# Fitting a Nanobody to a Ketol-Acid Reductoisomerase

A site that mixes charged side chains, glycine-rich loops and nonpolar patches poses a chemical problem: a binder must cover the greasy surface while compensating every polar group it strips of water. Here the site lay on the N-terminal Rossmann domain of *Mycobacterium tuberculosis* ketol-acid reductoisomerase, and the binder was a nanobody. No design was made or assayed; all structures and binding effects were predicted.

Target: LEMFYDDDADLSIIQGRKVGVIGYGSQGHAHSLSLRDSGVQVRVGLKQGSRSRPKVEEQGLDVDTPAEVAKWADVVMVLAPDTAQAEIFAGDIEPNLKPGDALFFGHGLNVHFGLIKPPADVAVAMVAPKGPGHLVRRQFVDGKGVPCLVAVEQDPRGDGLALALSYAKAIGGTRAGVIKT

Starting binder: QVQLQESGGGLVQPGGSLRLSCAASGFDLRFESMSWVRQAPGEGREWVSYIDSEDGFKYYADSVKGRFTIARDNVKNTLYLLMDSLKSDDTAVYYCAREVDDDDDDDDDDDDLVWGQGTQVTVSS

Numbering is sequential along each chain and follows no antibody scheme.

## Step 1: D105→W/D108→N

Introduced into CDR3, D105→W/D108→N was predicted to be neutral for binding. Binder position 105 traded a salt bridge with target K47 for packing against a patch including L46, P66 and I88, while binder N108 hydrogen-bonded to the target's R51 backbone. The pose shifted, and gains perhaps offset losses. The starting design was retained.

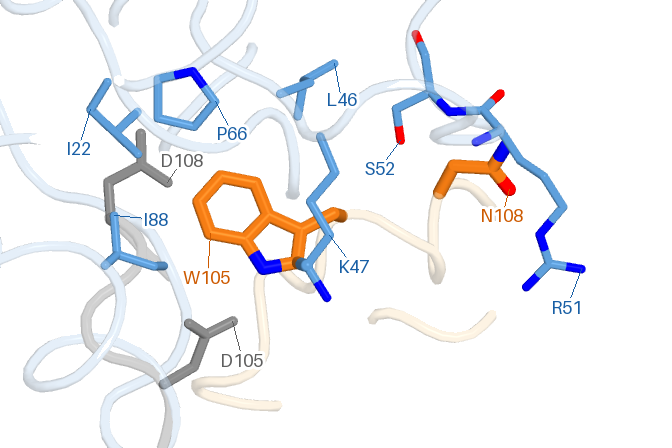
D105→W/D108→N, with old side chains in gray, new ones in orange, and target residues including L46, K47 and R51 in blue. Each close-up shows one of several predicted models, with close polar atoms joined by dashes; the discussion ignores those that don't recur across predictions.

## Step 2: F57→E

Modelling of F57→E indicated essentially unaltered binding. This CDR2 ring had rested against target K130 and P147. The variant could not be placed reliably, leaving the result unexplained, and it was not kept.

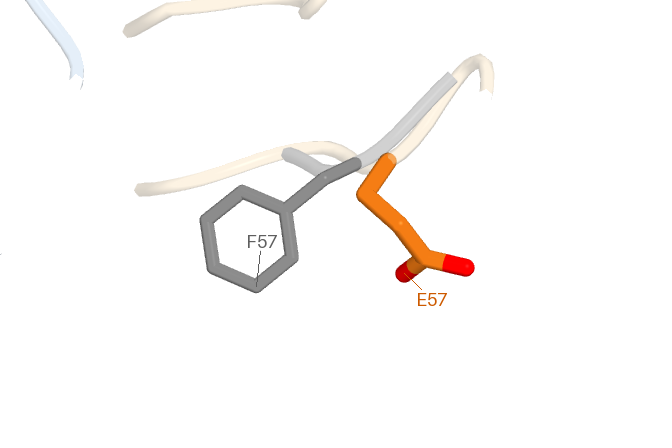
F57→E, with no target residue close enough to draw.

## Step 3: D111→Y

The predicted outcome of D111→Y was a loss of binding. This CDR3 aspartate had no consistent partner, and the variant's placement was uncertain, so contacts offered no explanation. The aspartate stayed.

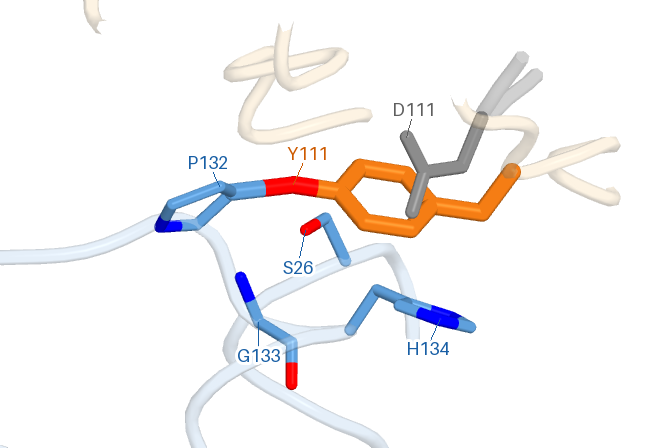
D111→Y with target S26, P132, G133 and H134.

## Step 4: D52→N/D111→L

As for D52→N/D111→L, the modelled binder probably ended up binding worse. Asparagine removed the CDR2 charge that had paired with target K130, but without a dependable pose or separate tests, neither replacement could be blamed. Both were dropped.

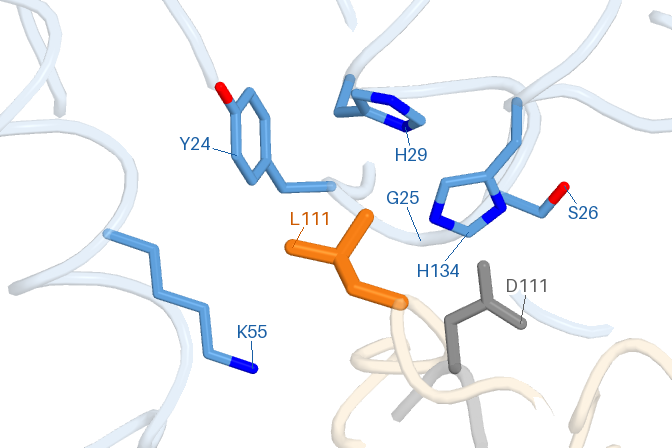
D111→L with target residues including Y24, S26 and H134.

## Step 5: F57→W

Computationally, the binder carrying F57→W bound comparably to the best design so far. Tryptophan lay against target K130 and P147, as phenylalanine had, suggesting that the smaller ring sufficed. A shifted pose added contacts elsewhere without evident benefit, and phenylalanine stayed.

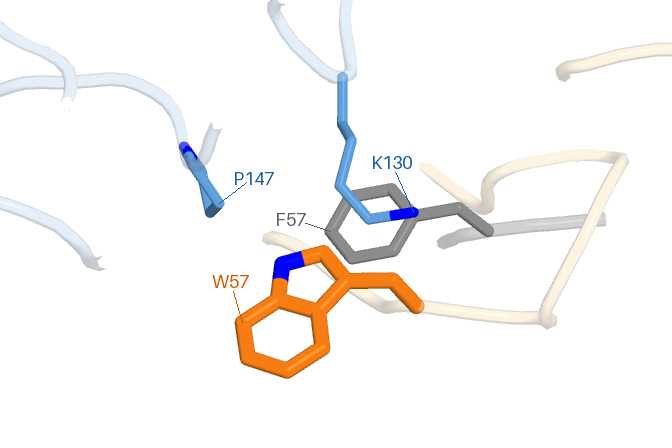
F57→W with target K130 and P147.

## Step 6: D107→Y

Introduced into CDR3, D107→Y was a slight improvement for predicted binding. Aspartate had only grazed target R51 and S52, whereas tyrosine settled against L46, P66, A80 and I88. Covering this nonpolar patch may have helped, although framework D62 lost its salt bridge to target K144. The replacement was carried forward.

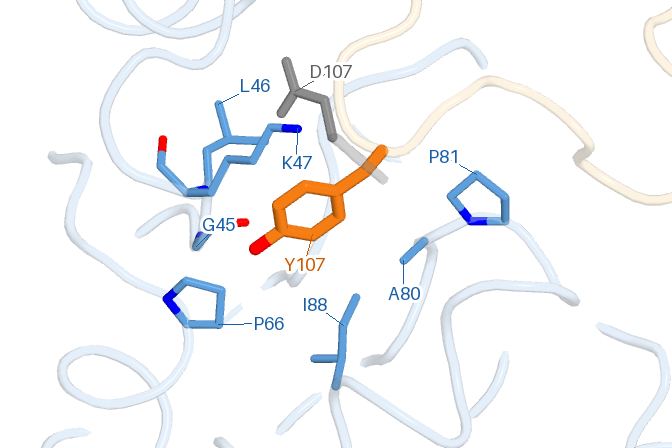
D107→Y with target residues including L46, P66, A80 and I88.

## Step 7: E54→Y/L113→Y

Modelling of E54→Y/L113→Y indicated greatly improved binding. In CDR2, position 54 went from brushing target H107 to packing against L149. In CDR3, leucine had simply leaned on target H134; tyrosine packed against P132 and H134 and hydrogen-bonded to S26 and H134. A ring tipped with a hydroxyl plausibly suited this partly polar surface.

Binder E99 also gained a hydrogen bond to target Q27, and the binder's D62 bridge returned. Both replacements were kept, their separate contributions unknown.

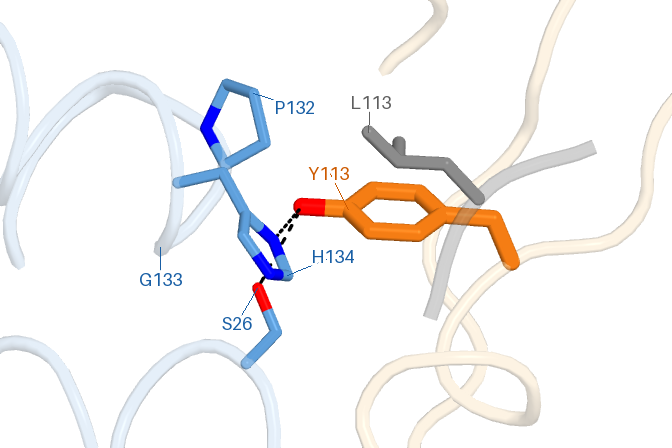
L113→Y with target S26, P132, G133 and H134.

## Step 8: D52→N/D112→G

The predicted outcome of D52→N/D112→G was a large loss of binding. Binder position 52 lost its salt bridge to target K130. In CDR3, glycine gave up the aspartate's packing against target G25 and S26 and its hydrogen bond to the S26 backbone. Either loss, or the accompanying change of pose, could have mattered, and the pair was discarded.

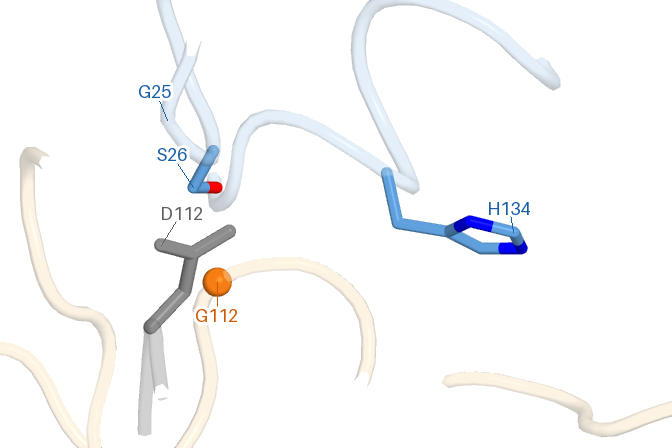
D112→G with target G25, S26 and H134.

## Step 9: D55→Y/Y113→T

As for D55→Y/Y113→T, the modelled binder ended up binding far worse. No trustworthy pose emerged, but tyrosine could not reproduce the salt bridge from CDR2 D55 to target K130, and threonine was probably too short to span target S26 and H134. Neither was kept.

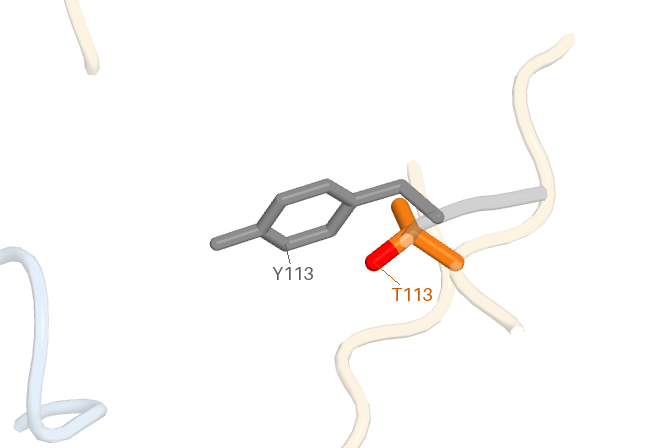
Y113→T, with no target residue near enough to show.

## Step 10: D52→N/Y107→D

Computationally, the binder carrying D52→N/Y107→D bound far less favorably than the best design so far. It lacked both a charge facing target K130 and the ring that had covered target L46, A80 and P81. Its pose was unresolved, and it was set aside.

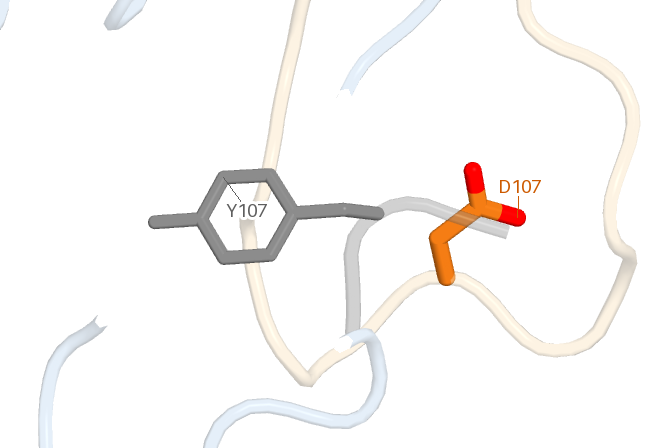
Y107→D, with no target residue within drawing range.

## Step 11: F57→K/D112→Q

Introduced together, F57→K/D112→Q was a major setback for predicted binding. Lysine put a positive charge where a ring had met target K130, while glutamine altered the residue bonded to the target's S26 backbone. Without a reliable pose, repulsion and lost hydrogen bonding remained conjectures. Both replacements were dropped.

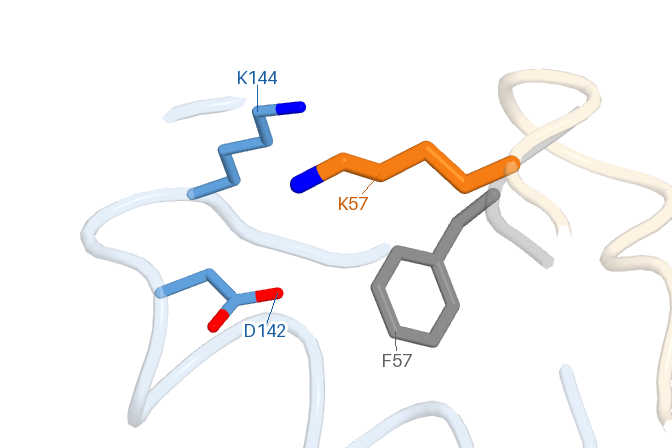
F57→K with target D142 and K144.

## Step 12: Y107→D

Modelling of Y107→D alone indicated little change in binding. In a shifted pose, aspartate exchanged the ring's nonpolar packing for a salt bridge with target K55, while binder D101 and D102 gained contacts and Y113 lost those with target H134. Tyrosine was retained but now appeared dispensable, which implicated D52→N in step 10, at least in that combination.

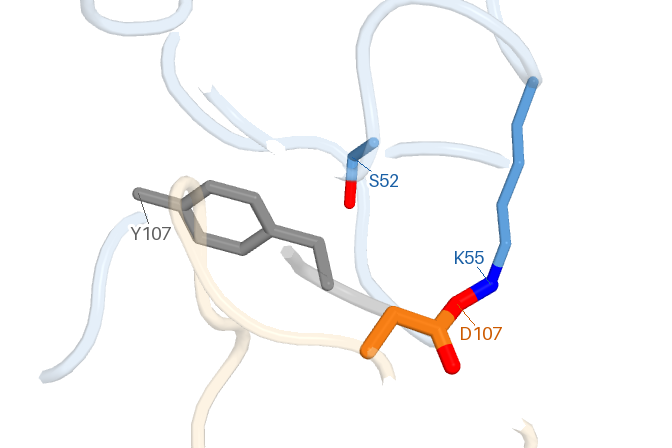
Y107→D with target S52 and K55.

## Step 13: Y107→Q

The predicted outcome of Y107→Q was a gain in binding. Glutamine left the nonpolar patch and only skimmed target R51, S52 and K55. Binder D101 reached target P81, and binder D102 met target G25 and hydrogen-bonded to the S26 backbone. Those contacts had also appeared in step 12, so they did not fully explain the gain. Glutamine was carried forward.

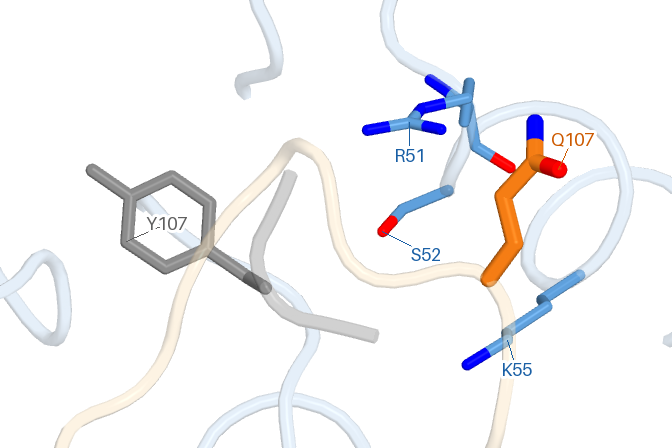
Y107→Q with target R51, S52 and K55.

## Step 14: Y50→I

As for Y50→I, the modelled binder ended up binding much worse. This CDR2 tyrosine had lain across target K130, G131 and P132, hydrogen-bonding to the G131 backbone. The variant had no credible pose, but a shorter side chain without a hydroxyl presumably could not fill both roles. Tyrosine stayed.

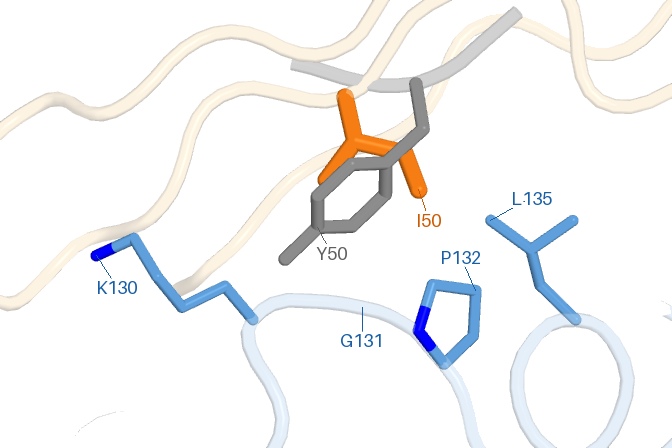
Y50→I with target K130, G131, P132 and L135.

## Step 15: Y54→M

Computationally, the binder carrying Y54→M bound about as well as the best design so far. Methionine preserved the contact with target L149, suggesting that nonpolar bulk served here with or without a ring. It was not adopted.

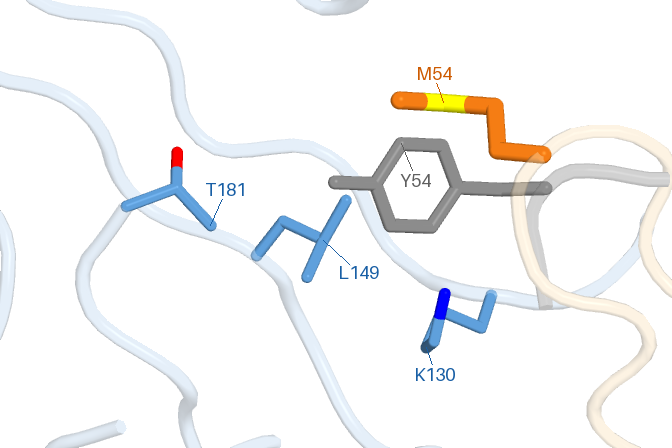
Y54→M with target K130, L149 and T181.

## What the target wanted

The best design overall carried E54→Y/D107→Q/L113→Y and was predicted to bind far better than the start, with moderate confidence in its modelled interface.

Final binder: QVQLQESGGGLVQPGGSLRLSCAASGFDLRFESMSWVRQAPGEGREWVSYIDSYDGFKYYADSVKGRFTIARDNVKNTLYLLMDSLKSDDTAVYYCAREVDDDDDDQDDDDDYVWGQGTQVTVSS

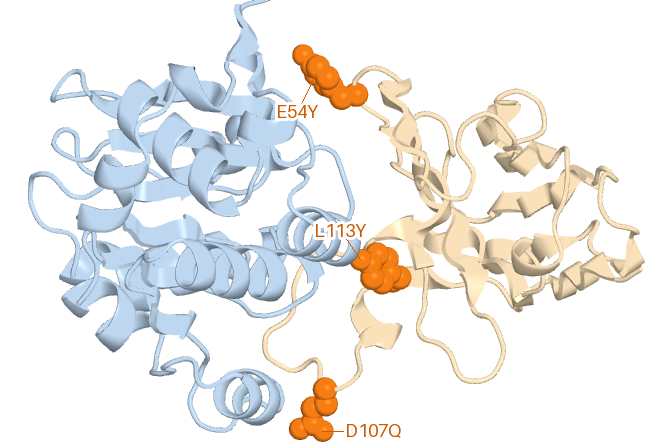
The final complex, with the target pale blue, the binder pale orange and the side chains of E54→Y/D107→Q/L113→Y as orange spheres.

The predictions favored binder tyrosines at 50 and 113, combining packing with hydrogen bonds around target P132, and tyrosine or methionine at 54 against target L149, although 54 and 113 were improved only as a pair. They favored keeping binder D52 and D55 beside target K130, and D112 beside target G25 and S26, again on evidence from paired replacements. At binder position 107, neutral, polar glutamine did best despite making little contact.

Binder position 57 tolerated tryptophan or glutamate, while lysine appeared only in a much poorer pair. The predictions argued against neutralizing the aspartates around target K130, shortening binder Y50 or Y113, or placing a bulky residue at binder position 111.